# Editing a nanobody against a Bacillus AMP-binding enzyme

The target, an AMP-binding enzyme from Bacillus or possibly one domain of it: QIKIRGYRVELGEVSNQLLEHKNVQQAVVIDQVDSNGKKFLCAYIVVDDEKVMGSIREYLAQKLPEYMIPQYFVKLEKLPLTPNGKIDRKVLPEPKLIEDDKSLN

The starting nanobody: QVQLQESGGGLVEAGGSLRLSCLGSGLSSEFNDTGWFRQAPGKEREFVASISSSGGSTNYADSVKGRFTISRDNAKNTVYLQMSSLKPEDTAVYYCAGLRYDNDIVWGQGTQVTVSS

The predicted pose of the binder on its target:
């Protein structure tokens, strides 16, 4: 659990809602901190149709309150796993924050 | 291939206004975030403003806060930068950039804005 704008957010609840979408094959939601120290949510998802990426926020908005909806969605071909089958958060690509200058790659 | 096309640049007097447009097929379906950068002669490219596709969240560089407004029209696949109270130091090539859902950044070719005193 984490706090976003004063609300407790269970990250597993968000990822579970993503997994209920028929085109979402895998999902994990993590908290991130921007350059101003503000927390936000980032969802890493594997989809079987890339067009889902453009509608996934509206889908979640029908299911979850606004503060639980991730600000960023990152499409992956597969979620990285440790040898024992857990999501390997350390190898997830960091979301690029467009405001942080082009030099941040 | 997703491409971004800027338009709306030109010559404008100090204190004036200008609206830049960034058109890209798939802007709402392929990008987490879209923004504007600018580069004046001899300077590094610097951030101006950004808008998220997922929540309407906006961010601005301190130098443009209160003068520039970023917005989007998903039906037209367009992101706008409304610039007002323009100053000569706003003179630059303005670039549209998009952060794709695969975490890659796409850049437009740029549009020149020149503010005369």
């Amino acid at each position: 659990q984490i706090k976003i704008r004063g609300y407790r957010v269970e990250l597993g609840e968000v990822s579970n809602q993503l997994l209920e979408h028929k085109n979402v094959q895998q999902a994990v939601v993590i908290d991130q901190v921007d350059s101003n120290g503000k927390k936000f949510l980032c969802a890493y998802i594997v989809v079987d149709d890339e067009k889902v990426m453009g509608s996934i926020r509206e889908y979640l908005a029908q299911k979850l309150p606004e503060y639980m909806i991730p600000q960023y969605f990152v499409k992956l071909e597969k979620l990285p796993l440790t040898p024992n089958g857990k999501i390997d958060r350390k190898v997830l690509p960091e979301p690029k924050l467009i405001e942080d200058d082009k030099s941040l790659n | 291939q997703v491409q971004l096309q800027e338009s709306g640049g030109g010559l404008v007097e100090a204190g004036g206004s200008l609206r830049l447009s960034c058109l890209g097929s798939g802007l709402s379906s392929e990008f987490n975030d879209t923004g504007w950068f600018r580069q004046a002669p001899g300077k590094e490219r610097e951030f101006v403003a950004s808008i998220s596709s997922s929540g309407g969240s906006t961010n601005y560089a301190d130098s443009v806060k209160g003068r520039f407004t970023i917005s989007r029209d998903n039906a037209k696949n367009t992101v706008y930068l409304q610039m007002s109270s323009l100053k000569p130091e706003d003179t630059a090539v303005y670039y549209c950039a998009g952060l794709r859902y695969d975490n890659d950044i796409v850049w437009g070719q740029g549009t020149q804005v020149t503010v005369s005193s």

The site centres on a target strand, Y72 to K75, and a loop, P93 to E99, with a helical stretch from E50 to E58 alongside. Initially, binder N32 and D33 in CDR1 meet the strand, framework F37 and F47 meet the loop, and CDR3 reaches both through L99, Y101, N103 and I105. Numbering runs sequentially along each chain and follows no antibody scheme.

All structures and binding outcomes here are computed predictions, and none is measured. Each mutant is made from, and compared with, the best design so far, called the working design.

## 1. N32L + N103Y

Mutant N32L + N103Y is predicted to behave as a compromised binder. Both binder asparagines hydrogen-bond to target backbone, N32 at F73 and N103 at E94 and K96. The mutant gives up both amides and cannot be placed reliably, so the damage cannot be divided between the edits.

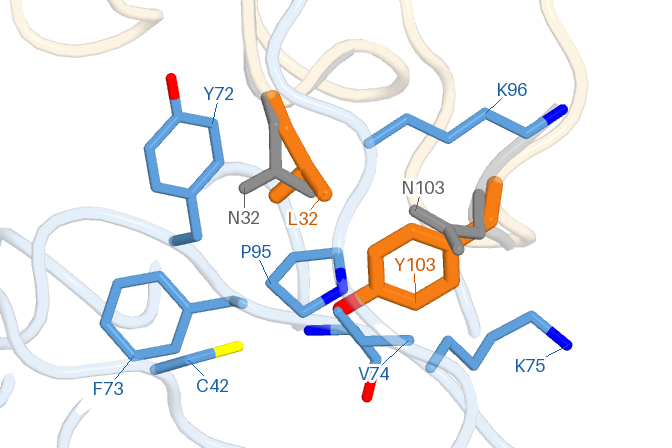
N32L + N103Y laid onto the working design's pose near target Y72, F73, P95 and K96, with old side chains gray, new ones orange and target residues blue. These views use one predicted model apiece and draw its polar contacts as dashes; the text goes by what most predictions agree on, which may be fewer bonds.

## 2. Y101R

We look at Y101R. Predicted call: reduces binding. Binder Y101 rests against target M53 and F73 and pairs its backbone with that of K75. No dependable pose emerges with arginine, whose charge probably suits this nonpolar patch poorly.

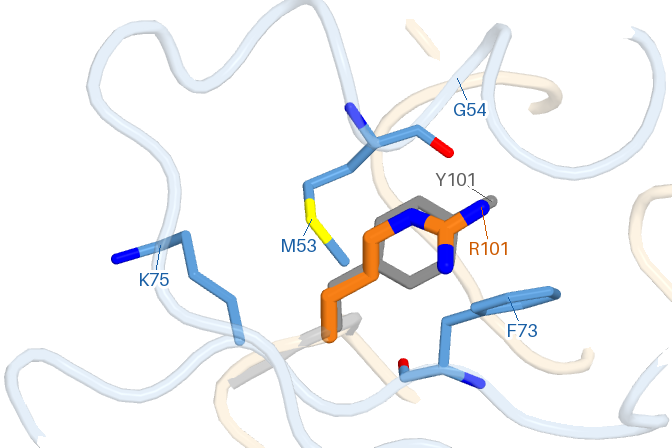
Y101R overlaid on the working design's pose, beside target M53, F73 and K75.

## 3. N32L

Next is the N32L mutant. Predicted verdict: impaired binder. Its placement is uncertain, but this edit alone is enough to do harm. Leucine is close to asparagine in size, which suggests that the hydrogen bond to the backbone of target F73 is what it cannot replace.

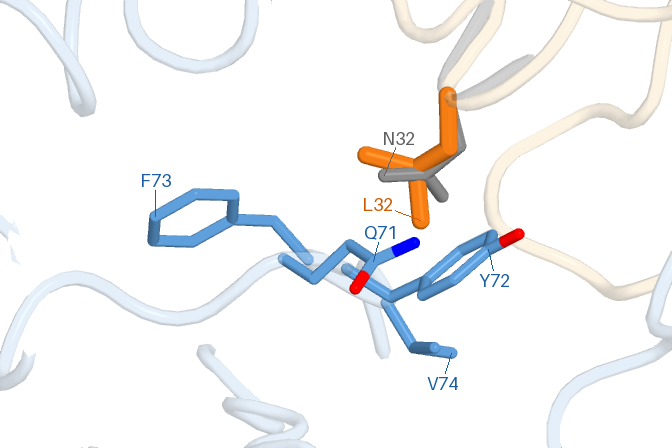
N32L superimposed on the working design's pose, along target Q71 to V74.

## 4. L99I + Y101Q

Mutant L99I + Y101Q behaves as a weaker binder in the prediction. Binder L99 lies against target Y72 and K96, while Y101 covers M53 and F73. Moving the branch point of one side chain and removing the ring of the other leaves no convincing pose, and either edit could be responsible.

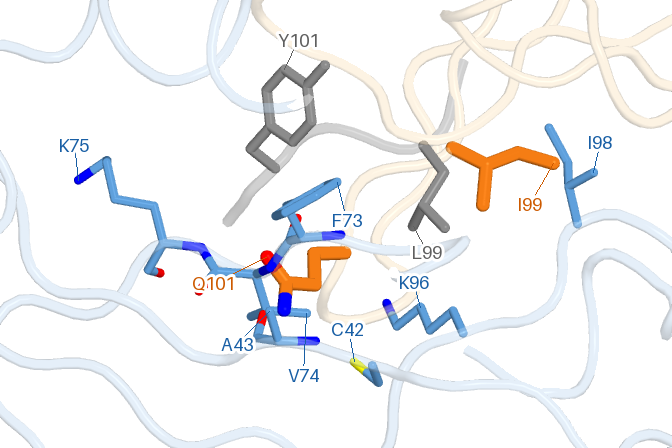
L99I + Y101Q laid onto the working design's pose, near target F73, K75, K96 and I98.

## 5. N32E + L99M

Consider N32E + L99M. Predicted call: reduces binding. The amide facing target Y72 and F73 becomes a longer, charged group, and the leucine against Y72 and K96 becomes a more flexible chain. The complex is too uncertain to show which matters more.

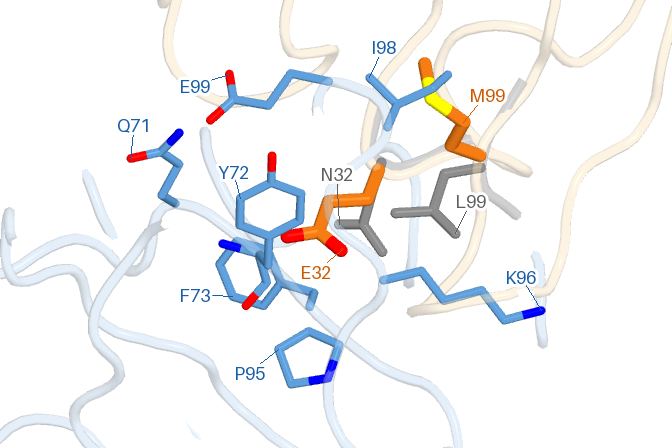
N32E + L99M overlaid on the working design's pose, with target Y72, F73 and K96.

## 6. D33F

Now comes the D33F mutant. Computed verdict: impaired binder. Binder D33 hydrogen-bonds to target Y72 and touches I98. Phenylalanine adds bulk and cannot form that bond, which may explain why the mutant finds no reliable position.

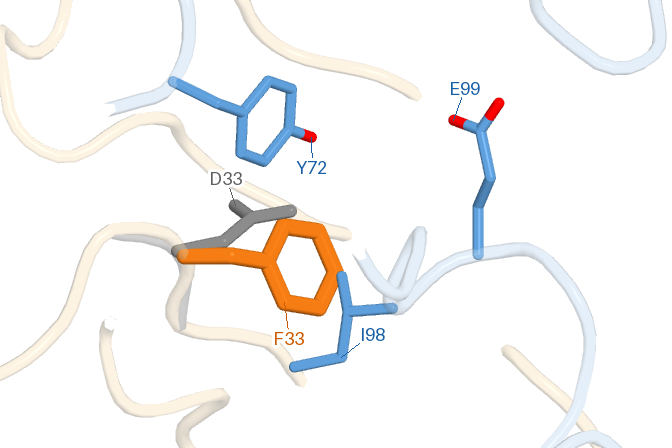
D33F set onto the working design's pose, beside target Y72, I98 and E99.

## 7. L99E

Mutant L99E is expected to behave as a compromised binder. The leucine touches target Y72 and K96, and an acid could in principle pair with that lysine, but no trustworthy pose results. Burying a charge here probably costs more than it returns. The starting sequence remains the working design.

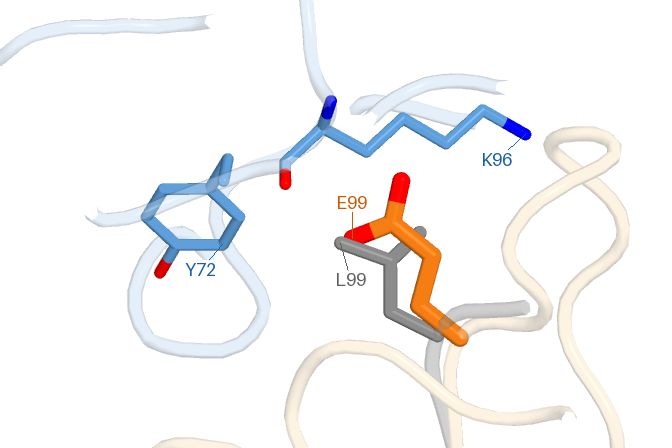
L99E laid onto the working design's pose, next to target Y72 and K96.

## 8. D33E

We turn to D33E. Predicted call: enhances binding. Glutamate keeps the charge and reaches one carbon further. It still touches target Y72, though without the hydrogen bond in this model, and exchanges contact with I98 for L97.

The pose shifts as well. Binder L99 gains target P95 and L97, while binder F47 leaves target E99 and binder N103 releases K96. The benefit may come from this new nonpolar fit against the loop. D33E joins the working design.

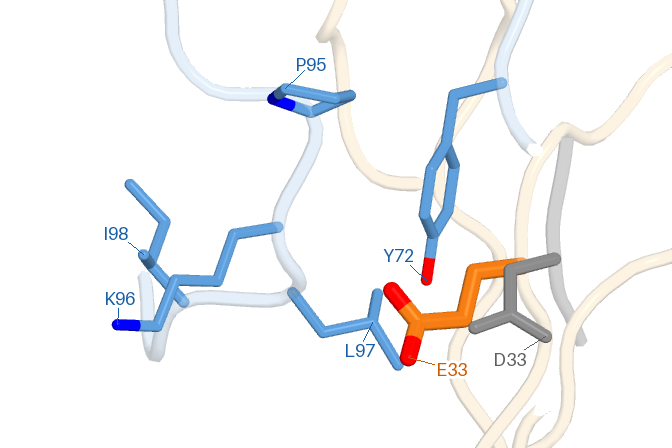
D33E with target Y72 and P95 to I98.

## 9. S53Q + S57R

Next is the S53Q + S57R mutant, in CDR2. Predicted verdict: improved binder. Binder S57 only grazes target Q71, whereas arginine lies across D34, F40, Q71 and Y72, forming a salt bridge with D34 and a hydrogen bond with Y72. At binder position 53, a hydrogen bond to the target's own R57 fades to a marginal touch.

The new arginine looks like the cause, but a paired change cannot establish that. Both edits are carried forward.

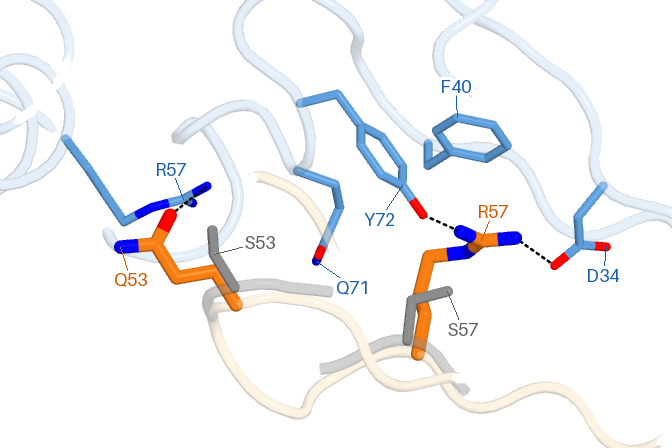
S53Q + S57R with target D34, F40, R57, Q71 and Y72.

## 10. E30D + R57S

Mutant E30D + R57S is predicted to bind about as well as the working design. Neither acid at binder position 30 has a lasting target contact. Restoring serine at 57 removes the arginine's contacts, including the salt bridge to target D34. Binder S54 also loses its hydrogen bond to target Q71, while binder E33 gains one to the backbone of L97.

The arginine thus seems less important than it looks, although the other changes may compensate. Neither edit is kept.

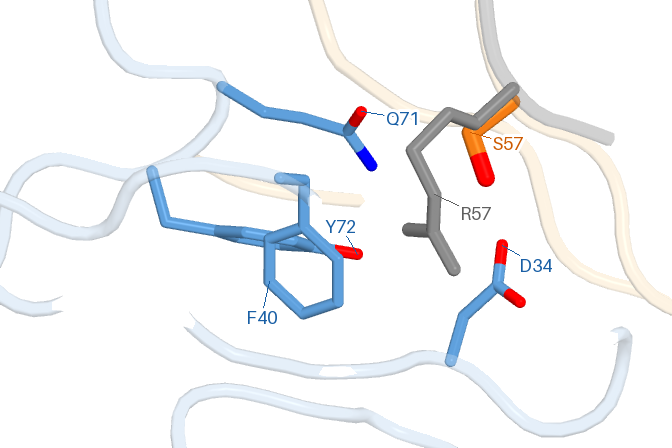
R57S with target D34, F40, Q71 and Y72.

## 11. Y101L

We look at Y101L. Predicted call: reduces binding. Leucine preserves the contact with target M53 and the backbone pairing with K75, but no longer reaches F73. Elsewhere, binder E33 loses the hydrogen bond it now makes to target Y72 in the working design. Being nonpolar seems insufficient at 101, where a ring can span both M53 and F73.

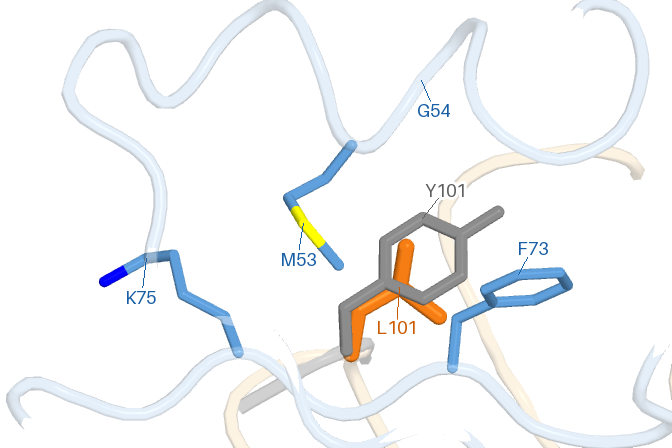
Y101L beside target M53, G54, F73 and K75.

## 12. N103V

Now comes the N103V mutant. Predicted verdict: severely impaired binder. Binder N103 hydrogen-bonds to the backbone of target E94, which a valine side chain cannot do, and the mutant has no credible placement. The lost bond is a likely cause, though valine's branching could also distort CDR3.

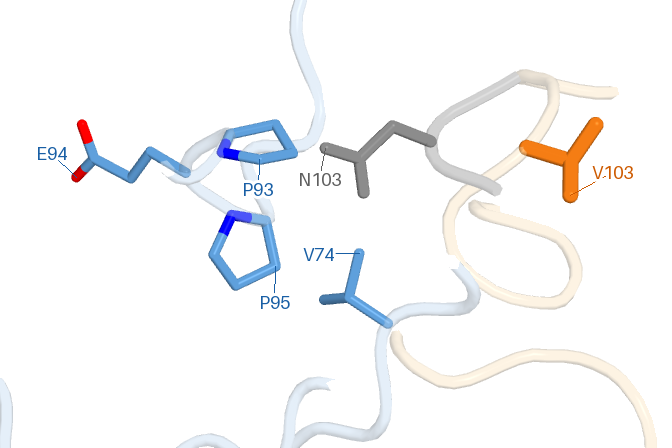
N103V overlaid on the working design's pose, near target V74 and P93 to P95.

## 13. E33Y + S54A

Mutant E33Y + S54A behaves as a badly compromised binder in the prediction. Binder E33 and S54 hydrogen-bond to target Y72 and Q71, respectively. A bulky ring replaces the acid, the serine loses its hydroxyl, and the pose becomes unreliable. Either change, or both, may account for the drop.

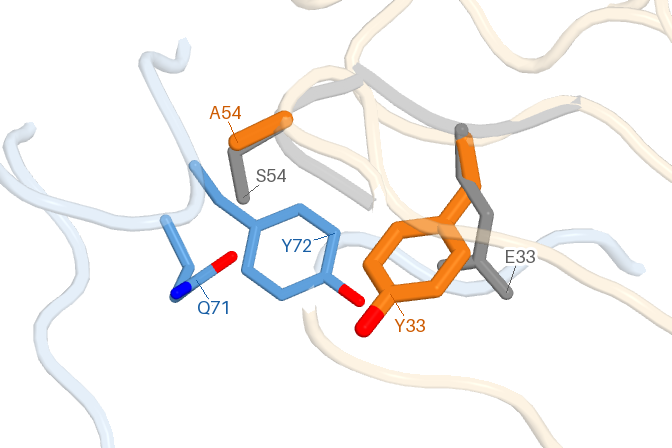
E33Y + S54A laid onto the working design's pose, at target Q71 and Y72.

## 14. R57L

Consider binder edit R57L. Predicted call: does little or nothing to binding. Leucine covers the same target residues, D34, F40, Q71 and Y72, without the salt bridge or hydrogen bond, and binder N32 gains contact with target F73. The charge appears dispensable, perhaps because surface salt bridges compete with water. The working design keeps arginine.

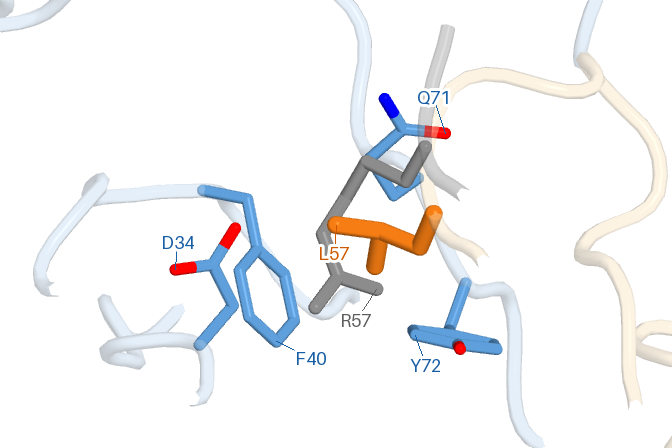
R57L against target D34, F40, Q71 and Y72.

## 15. T34Y + Y101R

Next is the T34Y + Y101R mutant. Computed verdict: greatly impaired binder. Binder T34 only brushes target L97, while Y101 sits on M53 and F73. The mutant cannot be positioned with confidence. Y101R is already harmful alone in mutant 2, but the share owed to the larger residue at 34 is unknown.

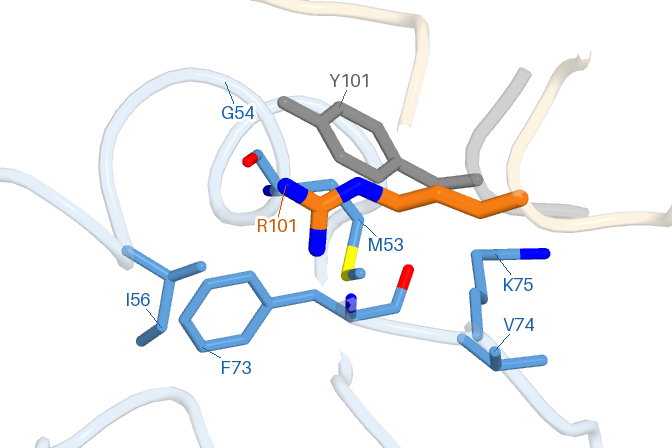
Y101R superimposed on the working design's pose, near target M53, I56, F73 and K75.

## 16. L99Y

Mutant L99Y is predicted to behave as a far weaker binder. Binder L99 now nestles against target P95, K96 and L97, and tyrosine yields no dependable pose. The ring is probably too large for a space that leucine already fills.

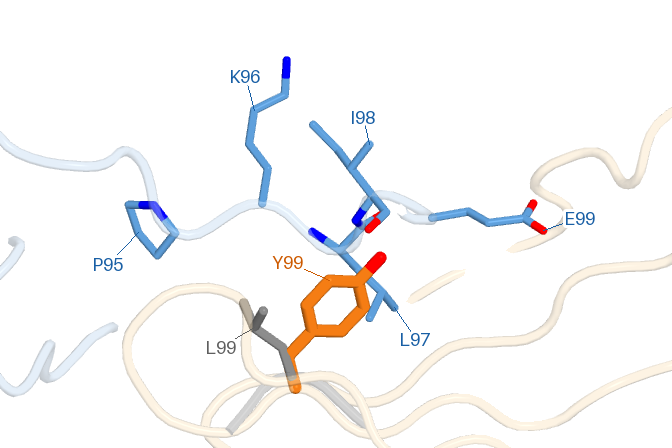
L99Y set onto the working design's pose, along target P95 to E99.

## 17. S29R

We turn to S29R. Predicted call: enhances binding. In CDR1, binder S29 scarcely reaches target G54, whereas the long, positive arginine forms a salt bridge with E58. Binder N32 also gains contact with target F73. The edit plausibly helps by adding an attachment where there is little to lose, and it joins the working design.

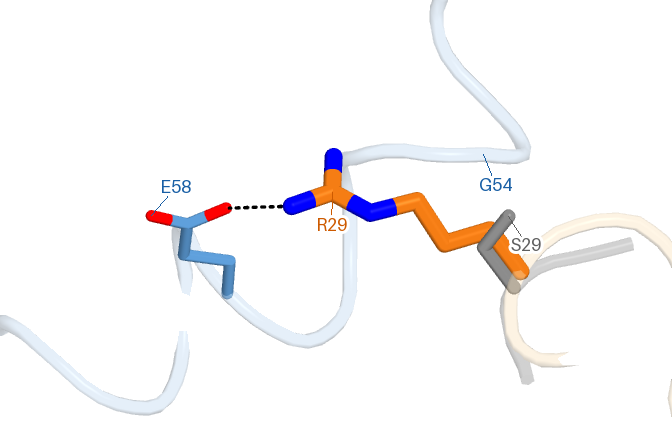
S29R with target G54 and E58.

## 18. Y101F

Now comes the Y101F mutant. Predicted verdict: roughly equivalent binder. Phenylalanine retains the contacts with target M53 and F73 and the backbone pairing with K75. Alongside the losses with leucine and arginine, this suggests that the ring matters and the hydroxyl adds little. The working design keeps tyrosine.

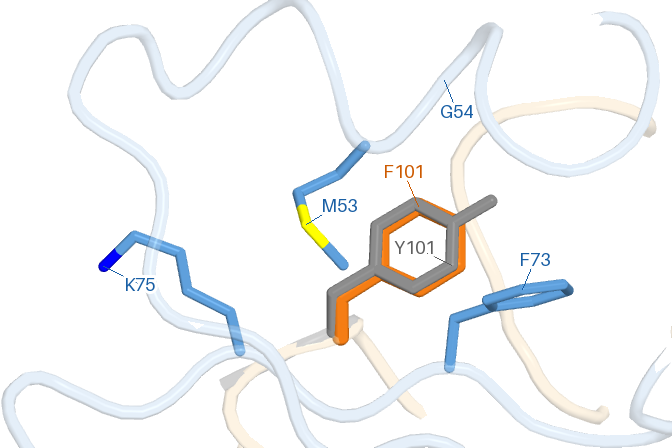
Y101F beside target M53, G54, F73 and K75.

## The resulting design

The best design overall carries S29R + D33E + S53Q + S57R. Its predicted binding is far better than that of the starting nanobody, and its interface is modelled with moderate confidence.

Its sequence: QVQLQESGGGLVEAGGSLRLSCLGSGLSREFNETGWFRQAPGKEREFVASISQSGGRTNYADSVKGRFTISRDNAKNTVYLQMSSLKPEDTAVYYCAGLRYDNDIVWGQGTQVTVSS

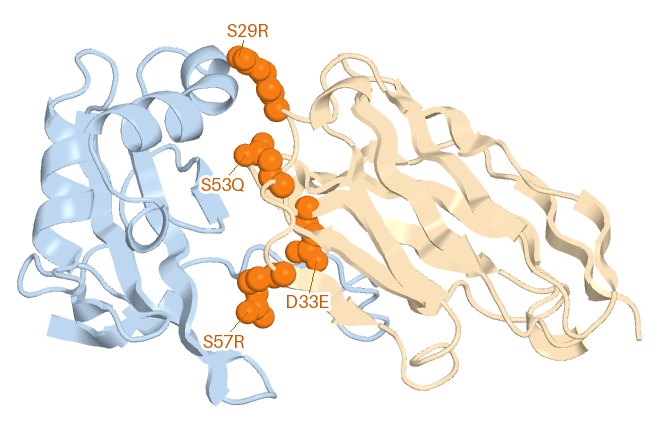
The whole final complex, with the target pale blue, the binder pale orange and the side chains that differ from the start as orange spheres.

## What this target wants from a binder

The predictions favor a CDR3 with an aromatic ring at 101 over target M53 and F73, leucine at 99 against target P95 to L97, and asparagine at 103 bonded to the backbone of target E94. In CDR1, they favor asparagine at 32 for the backbone of target F73, glutamate at 33 beside Y72, and arginine at 29 to reach E58.

CDR2 is less clear-cut. Glutamine at 53, which hydrogen-bonds to target R57 in the final model, helps together with arginine at binder position 57, yet leucine serves about as well as that arginine.

The predictions argue against nonpolar replacements for binder N32 or N103, a bulky ring at 33 or 99, an acid at 99, and losing the ring at 101. They favor preserving the chemistry of these central positions, adjusting reach in small steps, and seeking new contacts from residues that only skim the target.